# Fitting a Nanobody to the Surface of TusD

A protein surface poses two chemical problems at once. Its nonpolar side chains must be covered by groups of matching shape, and any backbone amide or carbonyl buried along with them needs a hydrogen-bond partner to replace the water it loses. The site considered here, on the sulfur transfer complex subunit TusD from Candidatus Lokiarchaeota, combined helix, strand and loop, with aromatic and aliphatic residues lying beside charged ones.

Target sequence: MKIGFAVMTEFLKYQQIYSLLKLIEAAKAKNHQITGIFFFGTGVLNIKKGAHLGKSTKNIPLELENLHDIPKYACQTWADNYAIFPEDTIQGLEITGLGELSNITKESDKMIFFGAHA

The binder was a nanobody (VHH) of 126 residues.

Starting sequence: QVQLQESGGGLVQAGGSLTLSCAVSGLTLSEAAVGWFRQAPGKEREFVAAIVWLYGIIYYTDSVKGRFTISRDNAKNTVFLQMNSLKPEDTAVYYCAALRTSGIFEINDEDDYQYWGQGTQVTVSS

Predicted starting complex, target first:
């Protein structure tokens, strides 16, 4: 099964972002293909390297960076809105446009969204 | 208090076109996704198309890609489904549905949709 993720939730909603990491882990354990993770809206805050809530939480940007086998993308417009430039992002992250989100949705049997209003 | 009202269903010949409308009230659409589902006689209800309102993210089931177009009118809080090149297998009751985009959701899973319209019949004759 091919699974895509669209993430609009930032890491200050820690439980939701922790659930993303757990879903990815579970999908890989079942040999599902992850087509990509697309960060949009406030979700682009998840891919700014060095961002961290505190010692009792996982370092979300680092955890995402460690997913070396999964394509990761962030929306150019929203990265600009938050002044996140390519040098500020985790490794393996491509700043791109909605065309890449469209490609992910086209290739995926399931699209899982992490909403912005939790 | 949230209401979804479908309209535009009817009888159409194969190869024809039909536009469905869904008027939404009582819901802040900038915080919602709106979709279309259909149920043919003797079959389970299936996803057709959806739009995440604020971002304009659109998803179609494979069988309608290139034939159906979902769109919105912000001024009227209305979602449209333009159905072209209709086939007899498109015959179904079409339902408008909505979900709030908070939390974790799967856009093509009917169980994640919280609000439902009454349905409108579309019949495609051969």
């Amino acid at each position: 099964m091919k699974i895509g993720f669209a993430v609009m939730t930032e890491f200050l909603k820690y439980q939701q972002i922790y659930s993303l990491l757990k879903l990815i882990e579970a999908a890989k354990a079942k040999n599902h293909q992850i087509t990509g993770i697309f960060f949009f809206g406030t979700g682009v805050l998840n891919i700014k390297k060095g961002a961290h809530l505190g010692k009792s939480t996982k370092n979300i940007p680092l955890e995402l960076e460690n997913l070396h086998d999964i394509p990761k993308y962030a929306c150019q417009t929203w990265a600009d809105n938050y002044a996140i430039f390519p040098e500020d992002t985790i490794q393996g992250l491509e700043i791109t446009g909605l065309g890449e989100l469209s490609n992910i949705t086209k290739e995926s049997d399931k699209m899982i969204f992490f909403g912005a209003h939790a | 208090q949230v209401q979804l009202q479908e309209s535009g269903g009817g009888l159409v010949q194969a190869g024809g076109s039909l536009t469905l409308s869904c008027a939404v009230s009582g819901l802040t659409l900038s915080e919602a996704a709106v979709g279309w589902f259909r149920q043919a006689p003797g079959k389970e209800r299936e996803f057709v198309a959806a739009i995440v309102w604020l971002y304009g993210i659109i998803y179609y089931t494979d069988s309608v890609k290139g034939r159906f177009t979902i769109s919105r009118d912000n001024a009227k809080n209305t979602v449209f489904l333009q159905m072209n090149s209709l086939k007899p297998e498109d015959t179904a009751v079409y339902y408008c549905a909505a979900l709030r985009t908070s939390g974790i959701f799967e856009i093509n899973d009917e169980d994640d949709y919280q609000y439902w319209g009454q349905g409108t019949q579309v019949t495609v004759s051969s």

Residues are numbered sequentially along each chain, without an antibody numbering scheme. All structures and binding changes were computed by a predictive model, and none was measured.

In the starting model, the binder's CDR2 loop lay against target Met8, Phe40, Trp78, Leu101, Thr105 and Phe113. CDR3 followed the target strand from Lys110 to Phe114 and the loop beyond it. Each mutant was made from, and compared with, the best design so far, called the incumbent. Mutations always refer to the binder.

## 1. I104G

Predicted affinity for the target was reduced after I104G. Ile104, in CDR3, had rested against Phe114 of the target strand. With glycine there, the model could not place the binder reliably, so no new contacts could be read. Glycine removes the side chain and frees the backbone, and either effect may have unsettled the loop.

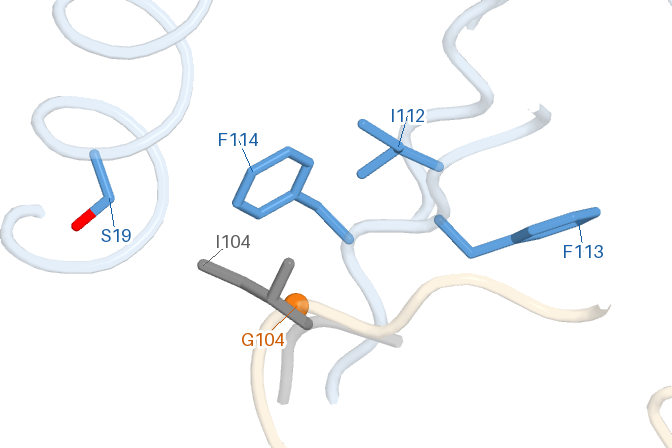
I104G is shown near target Ile112, Phe113 and Phe114, with the old side chain gray, the new one orange and target residues blue. These views use one predicted model apiece and draw its polar contacts as dashes; the description keeps to bonds found in a majority of the models.

## 2. E31D

Carrying E31D, the binder was predicted to bind about as well as the incumbent. Glu31, in CDR1, had only grazed target His117, and the shorter aspartate made no consistent contact. Losing so marginal an interaction apparently cost little. The starting design remained the incumbent.

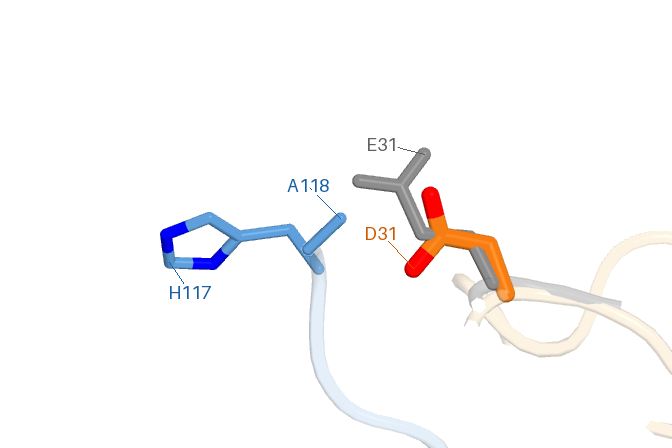
E31D is shown with target His117 and Ala118.

## 3. Y55I

The calculation for Y55I gave essentially unaltered binding. The ring of Tyr55, in CDR2, had covered target Met8, Phe40 and Trp78, whereas isoleucine reached only Phe40. Elsewhere, binder Ile57 gained contact with target Leu98, and binder Thr101 formed a backbone hydrogen bond with target Ala116. These gains may have offset the smaller side chain. The mutation was not retained.

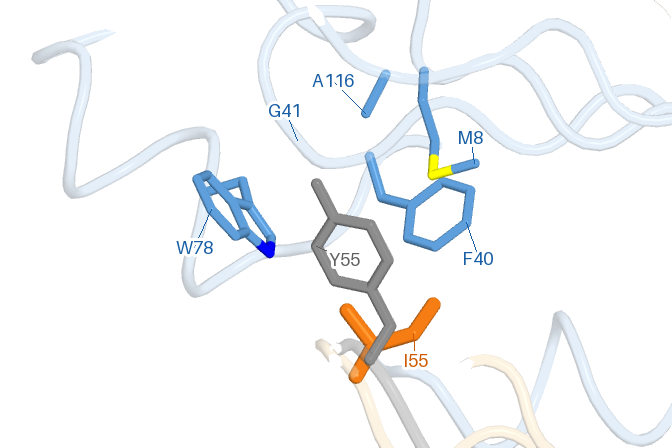
Y55I is shown with target Met8, Phe40 and Trp78.

## 4. I107K

Modelled engagement of the target waned in the I107K mutant. Ile107, in CDR3, had lain against target Phe113, and the lysine mutant yielded no dependable binding geometry. A charged amine is costly to remove from water, which suggested that lysine was a poor fit for this nonpolar contact.

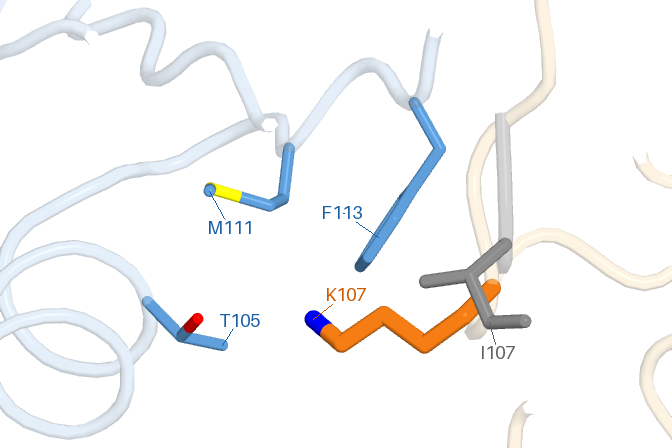
I107K is shown with target Thr105, Met111 and Phe113.

## 5. F105H

Adding F105H was expected to make binding weaker. Phe105, in CDR3, had met target Phe113 in two ways, through side-chain packing and a hydrogen bond between their backbones. With histidine, the arrangement of the complex became uncertain. Histidine has the same backbone groups, so its smaller, more polar ring was the likely liability.

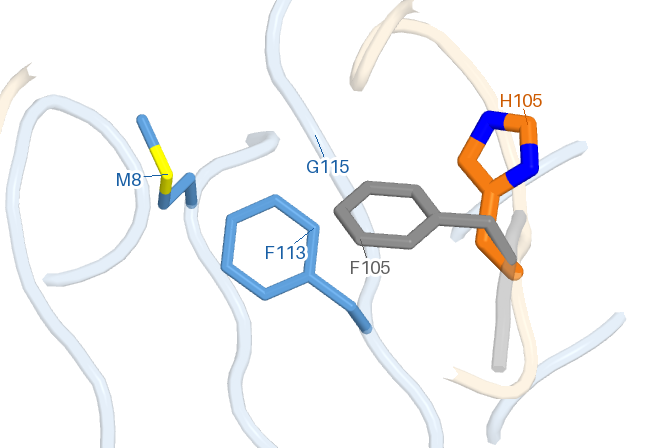
F105H is shown with target Met8, Phe113 and Gly115.

## 6. I107P

Put simply, I107P left the binder predicted to hold the target much as before. Proline preserved the contact that Ile107 had made with target Phe113, and binder Tyr59 gained contact with target Met111. Taken with the lysine result, this suggested that nonpolar character mattered more here than exact shape. The incumbent still stood.

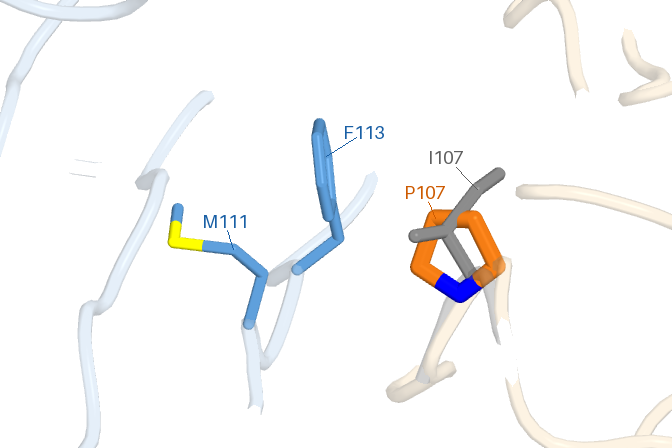
I107P is shown with target Met111 and Phe113.

## 7. Y59H

Predicted affinity improved after Y59H. Tyr59, in CDR2, had leaned on Thr105 of a target helix and hydrogen-bonded to the backbone of target Ser108. Histidine instead bonded to the backbone of Thr105 and touched target Met111.

Neighboring contacts changed too. The backbone of binder Ile58 bonded to target Thr105, and framework Lys65 reached the backbone of target Lys106. The compact imidazole ring may have let this part of the binder settle closer, although framework Asp62 also came near the like-charged target Asp109. Y59H was carried forward.

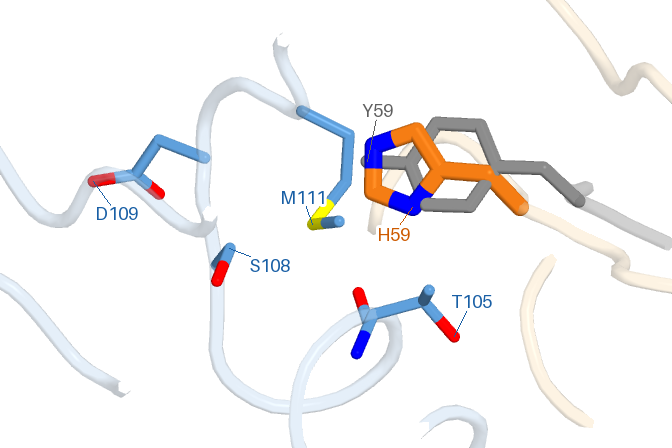
Y59H is shown with target Thr105, Ser108, Asp109 and Met111.

## 8. I58T

With I58T, the binder was computed to bind better than the incumbent. This CDR2 position hydrogen-bonded to target Thr105 through its backbone both before and after the mutation. Binder His59 gained a bond to the backbone of target Asp109, while binder Ile57 lost contact with target Phe40 and Phe113. Because the threonine side chain made no direct contact, the benefit was probably indirect, perhaps through the positioning of His59. The mutant became the incumbent.

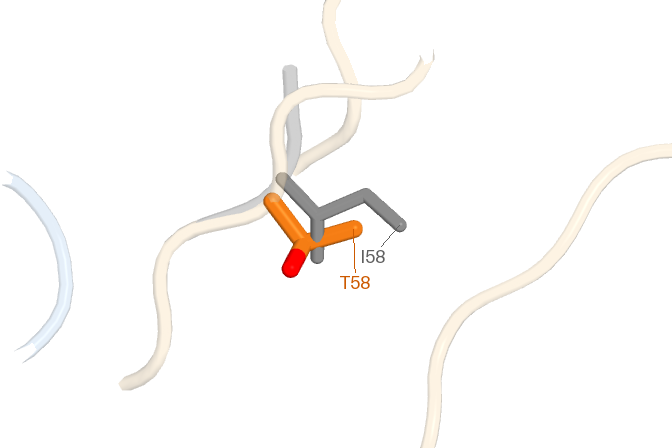
I58T is shown alone, with no target residue close enough to be drawn.

## 9. Y55P

The calculation for Y55P gave weaker binding. In the incumbent, Tyr55 contacted target Met8 and Phe40. Proline kept Phe40 but exchanged Met8 for Leu98, and binder Ile57 picked up target Thr105. These new contacts apparently did not repay the loss of the broad ring, and proline may also have constrained CDR2 unfavorably.

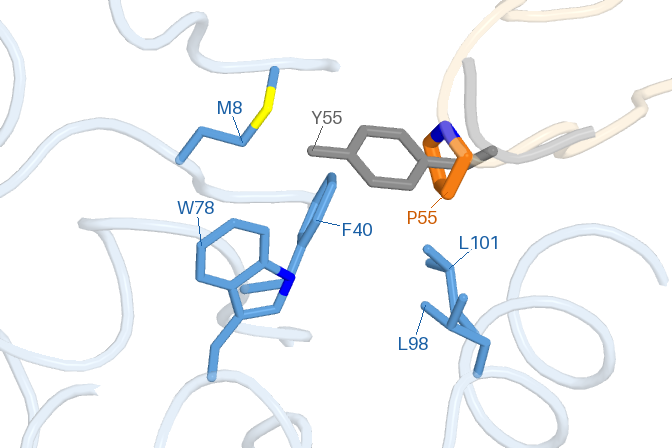
Y55P is shown with target Met8, Phe40, Trp78, Leu98 and Leu101.

## 10. H59Y/G103Q/I104A/N108W

Predicted engagement of the target fell sharply in the H59Y/G103Q/I104A/N108W mutant. Tyr59 lay against target Thr105 and Phe113 but lacked the histidine's hydrogen bonds. In CDR3, Gly103 had paired its backbone with target Gly115, whereas glutamine only brushed target Gln16 and Phe113. Ala104 still touched target Phe114. Asn108 had bonded to the backbone of target Asp109 and Met111, and tryptophan replaced those bonds with packing against Thr105, Lys110 and Met111.

Binder Thr58 also lost its bond to target Thr105. The overall exchange of hydrogen bonds for bulk was a plausible cause, but this mutant could not apportion the loss among its mutations.

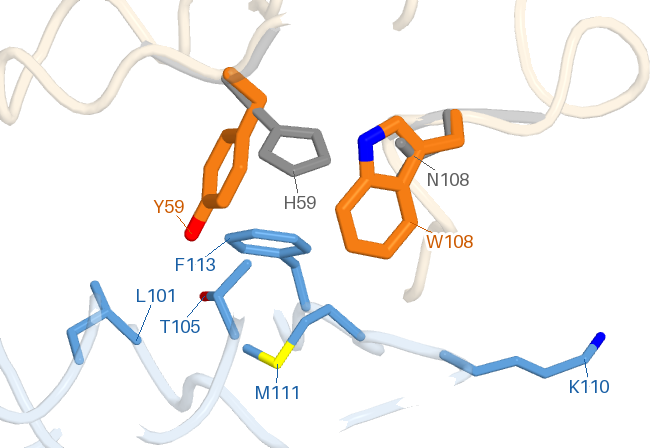
H59Y and N108W are shown with target Thr105, Lys110, Met111 and Phe113, the old binder laid onto the new pose.

## 11. Y55L

Adding Y55L was expected to weaken binding. Leucine retained Tyr55's contact with target Phe40 but lost Met8, while binder Ile57 gained target Ser102 and Thr105. Every replacement at position 55 had given up Met8, yet isoleucine had been tolerated. That test used an earlier incumbent and brought a new backbone hydrogen bond, so the value of tyrosine's reach probably depended on the surrounding contacts.

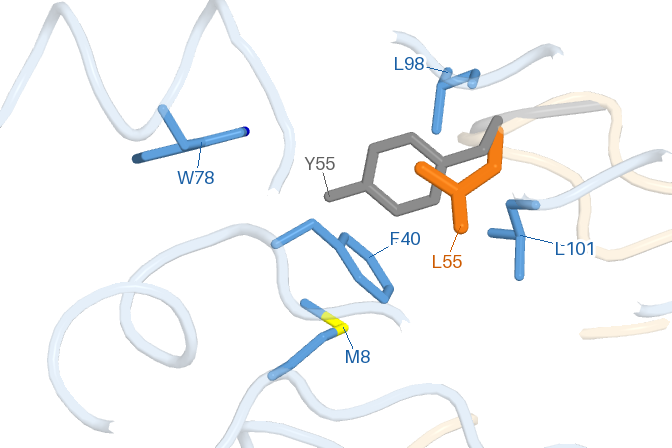
Y55L is shown with target Met8, Phe40, Trp78, Leu98 and Leu101.

## 12. E31D/I57L/T101L/S102G

In short, E31D/I57L/T101L/S102G was predicted to loosen the binder's hold. Asp31 formed a new hydrogen bond with target His117. Leu57, in CDR2, kept the contact with target Leu101 and added Ser102, Thr105 and Phe113. In CDR3, replacing binder Thr101 removed a backbone bond to target Ala116, while Gly102 made one to target Gly115. Binder Thr58 lost its bond to target Thr105.

The broken backbone bonds may have outweighed the added contacts, but no single mutation could be held responsible.

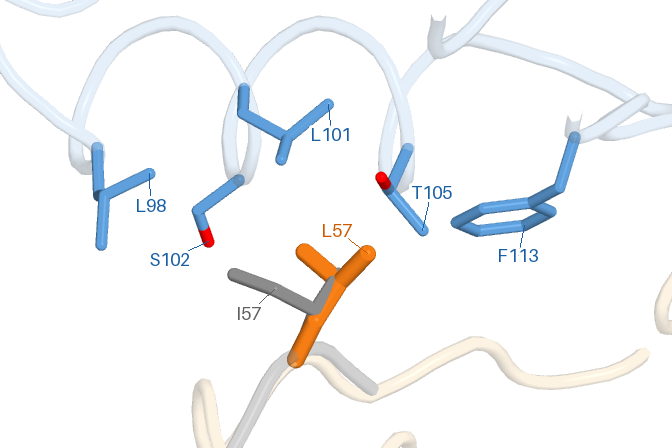
I57L is shown with target Leu98, Leu101, Ser102, Thr105 and Phe113.

## 13. H59Y

Predicted affinity was greatly reduced after H59Y alone. Tyrosine rested on target Thr105, but the histidine's bonds to the backbone of Thr105 and Asp109 disappeared, as did its contact with Met111. Binder Asn108 also lost its bond to the Met111 backbone.

The larger ring thus seemed to disturb a polar network shared by CDR2 and CDR3. This reversion was sufficient for a large loss like that of mutant 10, leaving the effects of the other mutations there unresolved.

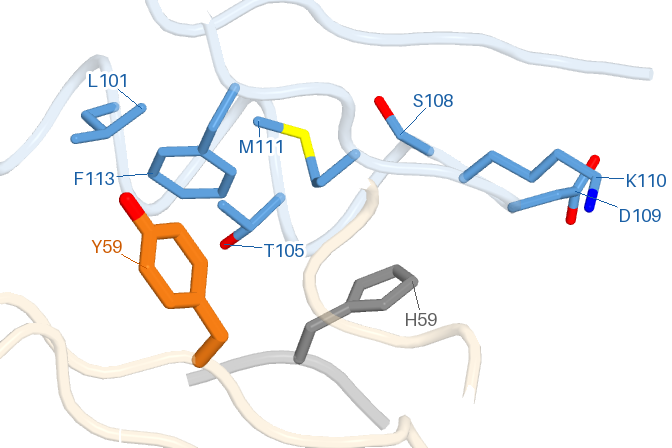
H59Y is shown with target Thr105, Ser108, Asp109, Lys110 and Met111.

## 14. E106W

Carrying E106W, the binder was predicted to bind better than the incumbent. Glu106, in CDR3, had formed a salt bridge with target Lys110 and touched Ile112. Tryptophan gave up the charge pair but spread across target Ile3, Lys110, Met111 and Ile112, and binder Ile104 also gained contact with Ile112.

An exposed salt bridge often contributes little, because water solvates both partners well. Covering nonpolar strand residues and the hydrocarbon stem of the lysine with an indole ring was probably worth more. E106W was carried forward.

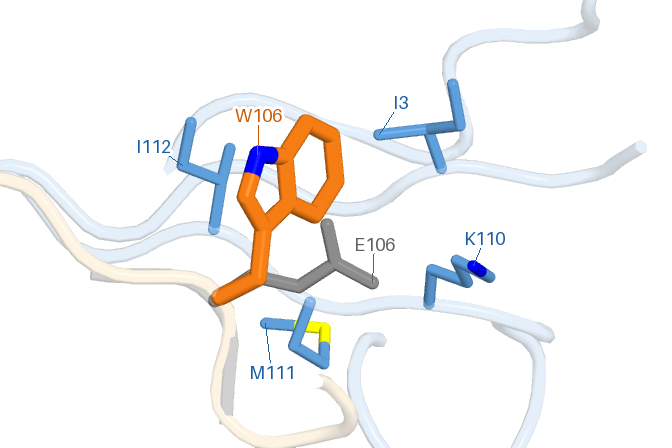
E106W is shown with target Ile3, Lys110, Met111 and Ile112.

## 15. L54R

The calculation for L54R gave far weaker binding. Leu54, in CDR2, had made no consistent target contact. The arginine mutant adopted a different binding orientation, in which Arg54 merely skimmed target Ala29. The contacts did not explain the change, although leucine may have supported the shape of the loop.

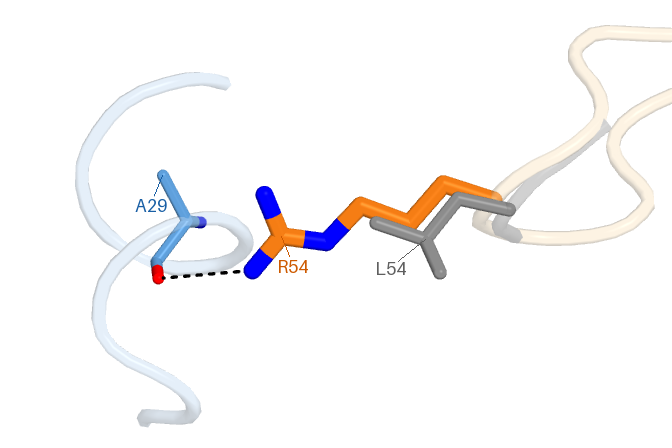
L54R is shown with target Ala29, the old binder laid onto the new pose.

## 16. E31N/V52I/L99V/S102D

Modelled engagement of the target intensified in the E31N/V52I/L99V/S102D mutant. In CDR1, Asn31 lightly touched target Ala118, where glutamate had made no lasting contact. In CDR2, Ile52 met target Phe113 as valine had. In CDR3, position 99 stayed out of contact, while Asp102 lay against target His117, where serine had only brushed Gln16, Gly115 and Ala116.

Binder Thr101 gained contact with target Phe113 as binder Ile107 lost it. A better fit around Phe113 and His117 was a reasonable inference, though no mutation could be credited individually. All four were retained.

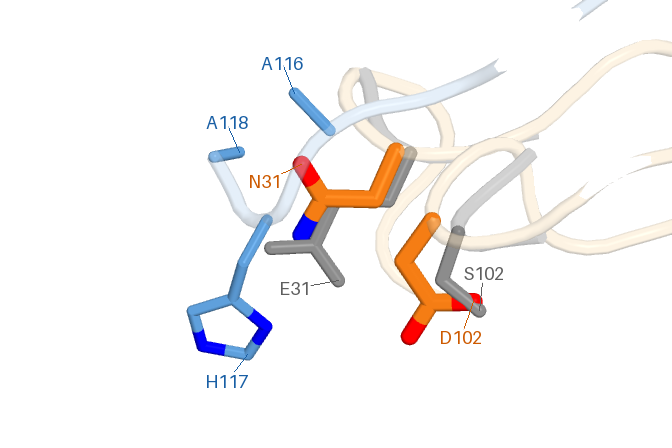
S102D and E31N are shown with target Ala116, His117 and Ala118.

## The resulting design

The best design carried E31N/V52I/I58T/Y59H/L99V/S102D/E106W. Its interface was modelled with confidence, and it was predicted to bind far better than the starting nanobody.

Final sequence: QVQLQESGGGLVQAGGSLTLSCAVSGLTLSNAAVGWFRQAPGKEREFVAAIIWLYGITHYTDSVKGRFTISRDNAKNTVFLQMNSLKPEDTAVYYCAAVRTDGIFWINDEDDYQYWGQGTQVTVSS

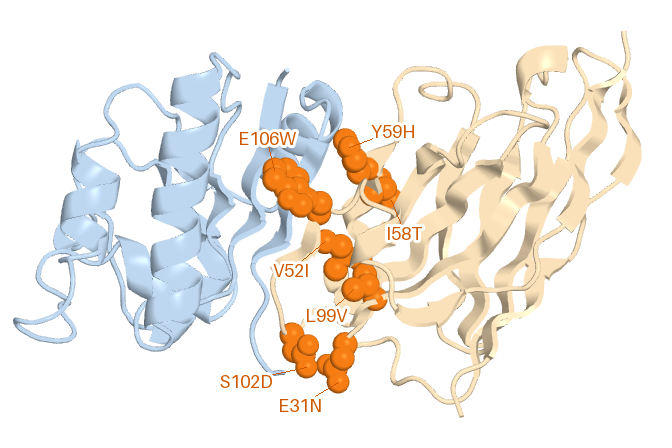
The whole final complex is shown with the target pale blue, the binder pale orange and the side chains that differ from the start as orange spheres.

## What the target asked of a binder

The predictions favored a CDR3 that paired with the target backbone, through Gly103 to Gly115, Phe105 to Phe113 and Ile107 to Met111, with the Asn108 side chain bonding to Asp109 and Met111. Nonpolar side chains covered this strand: binder Ile104 on Ile112 and Phe114, Phe105 on Phe113, and the large Trp106 across Ile3, Leu23 and Lys110 through Ile112. Binder position 107 accepted isoleucine or proline.

In CDR2, the predictions favored histidine at 59, bonding to the backbone of target Thr105 and Asp109, with threonine beside it at 58. Tyrosine at 55 remained the safest cover for target Met8 and Phe40, while binder Ile52 and Ile57 met target Phe113 and Leu101, respectively.

The predictions disfavored glycine at binder position 104, histidine at 105, lysine at 107, tyrosine at 59, proline or leucine at 55, and arginine at 54. Added contacts were generally a poor trade when hydrogen bonds to the target backbone were lost with them.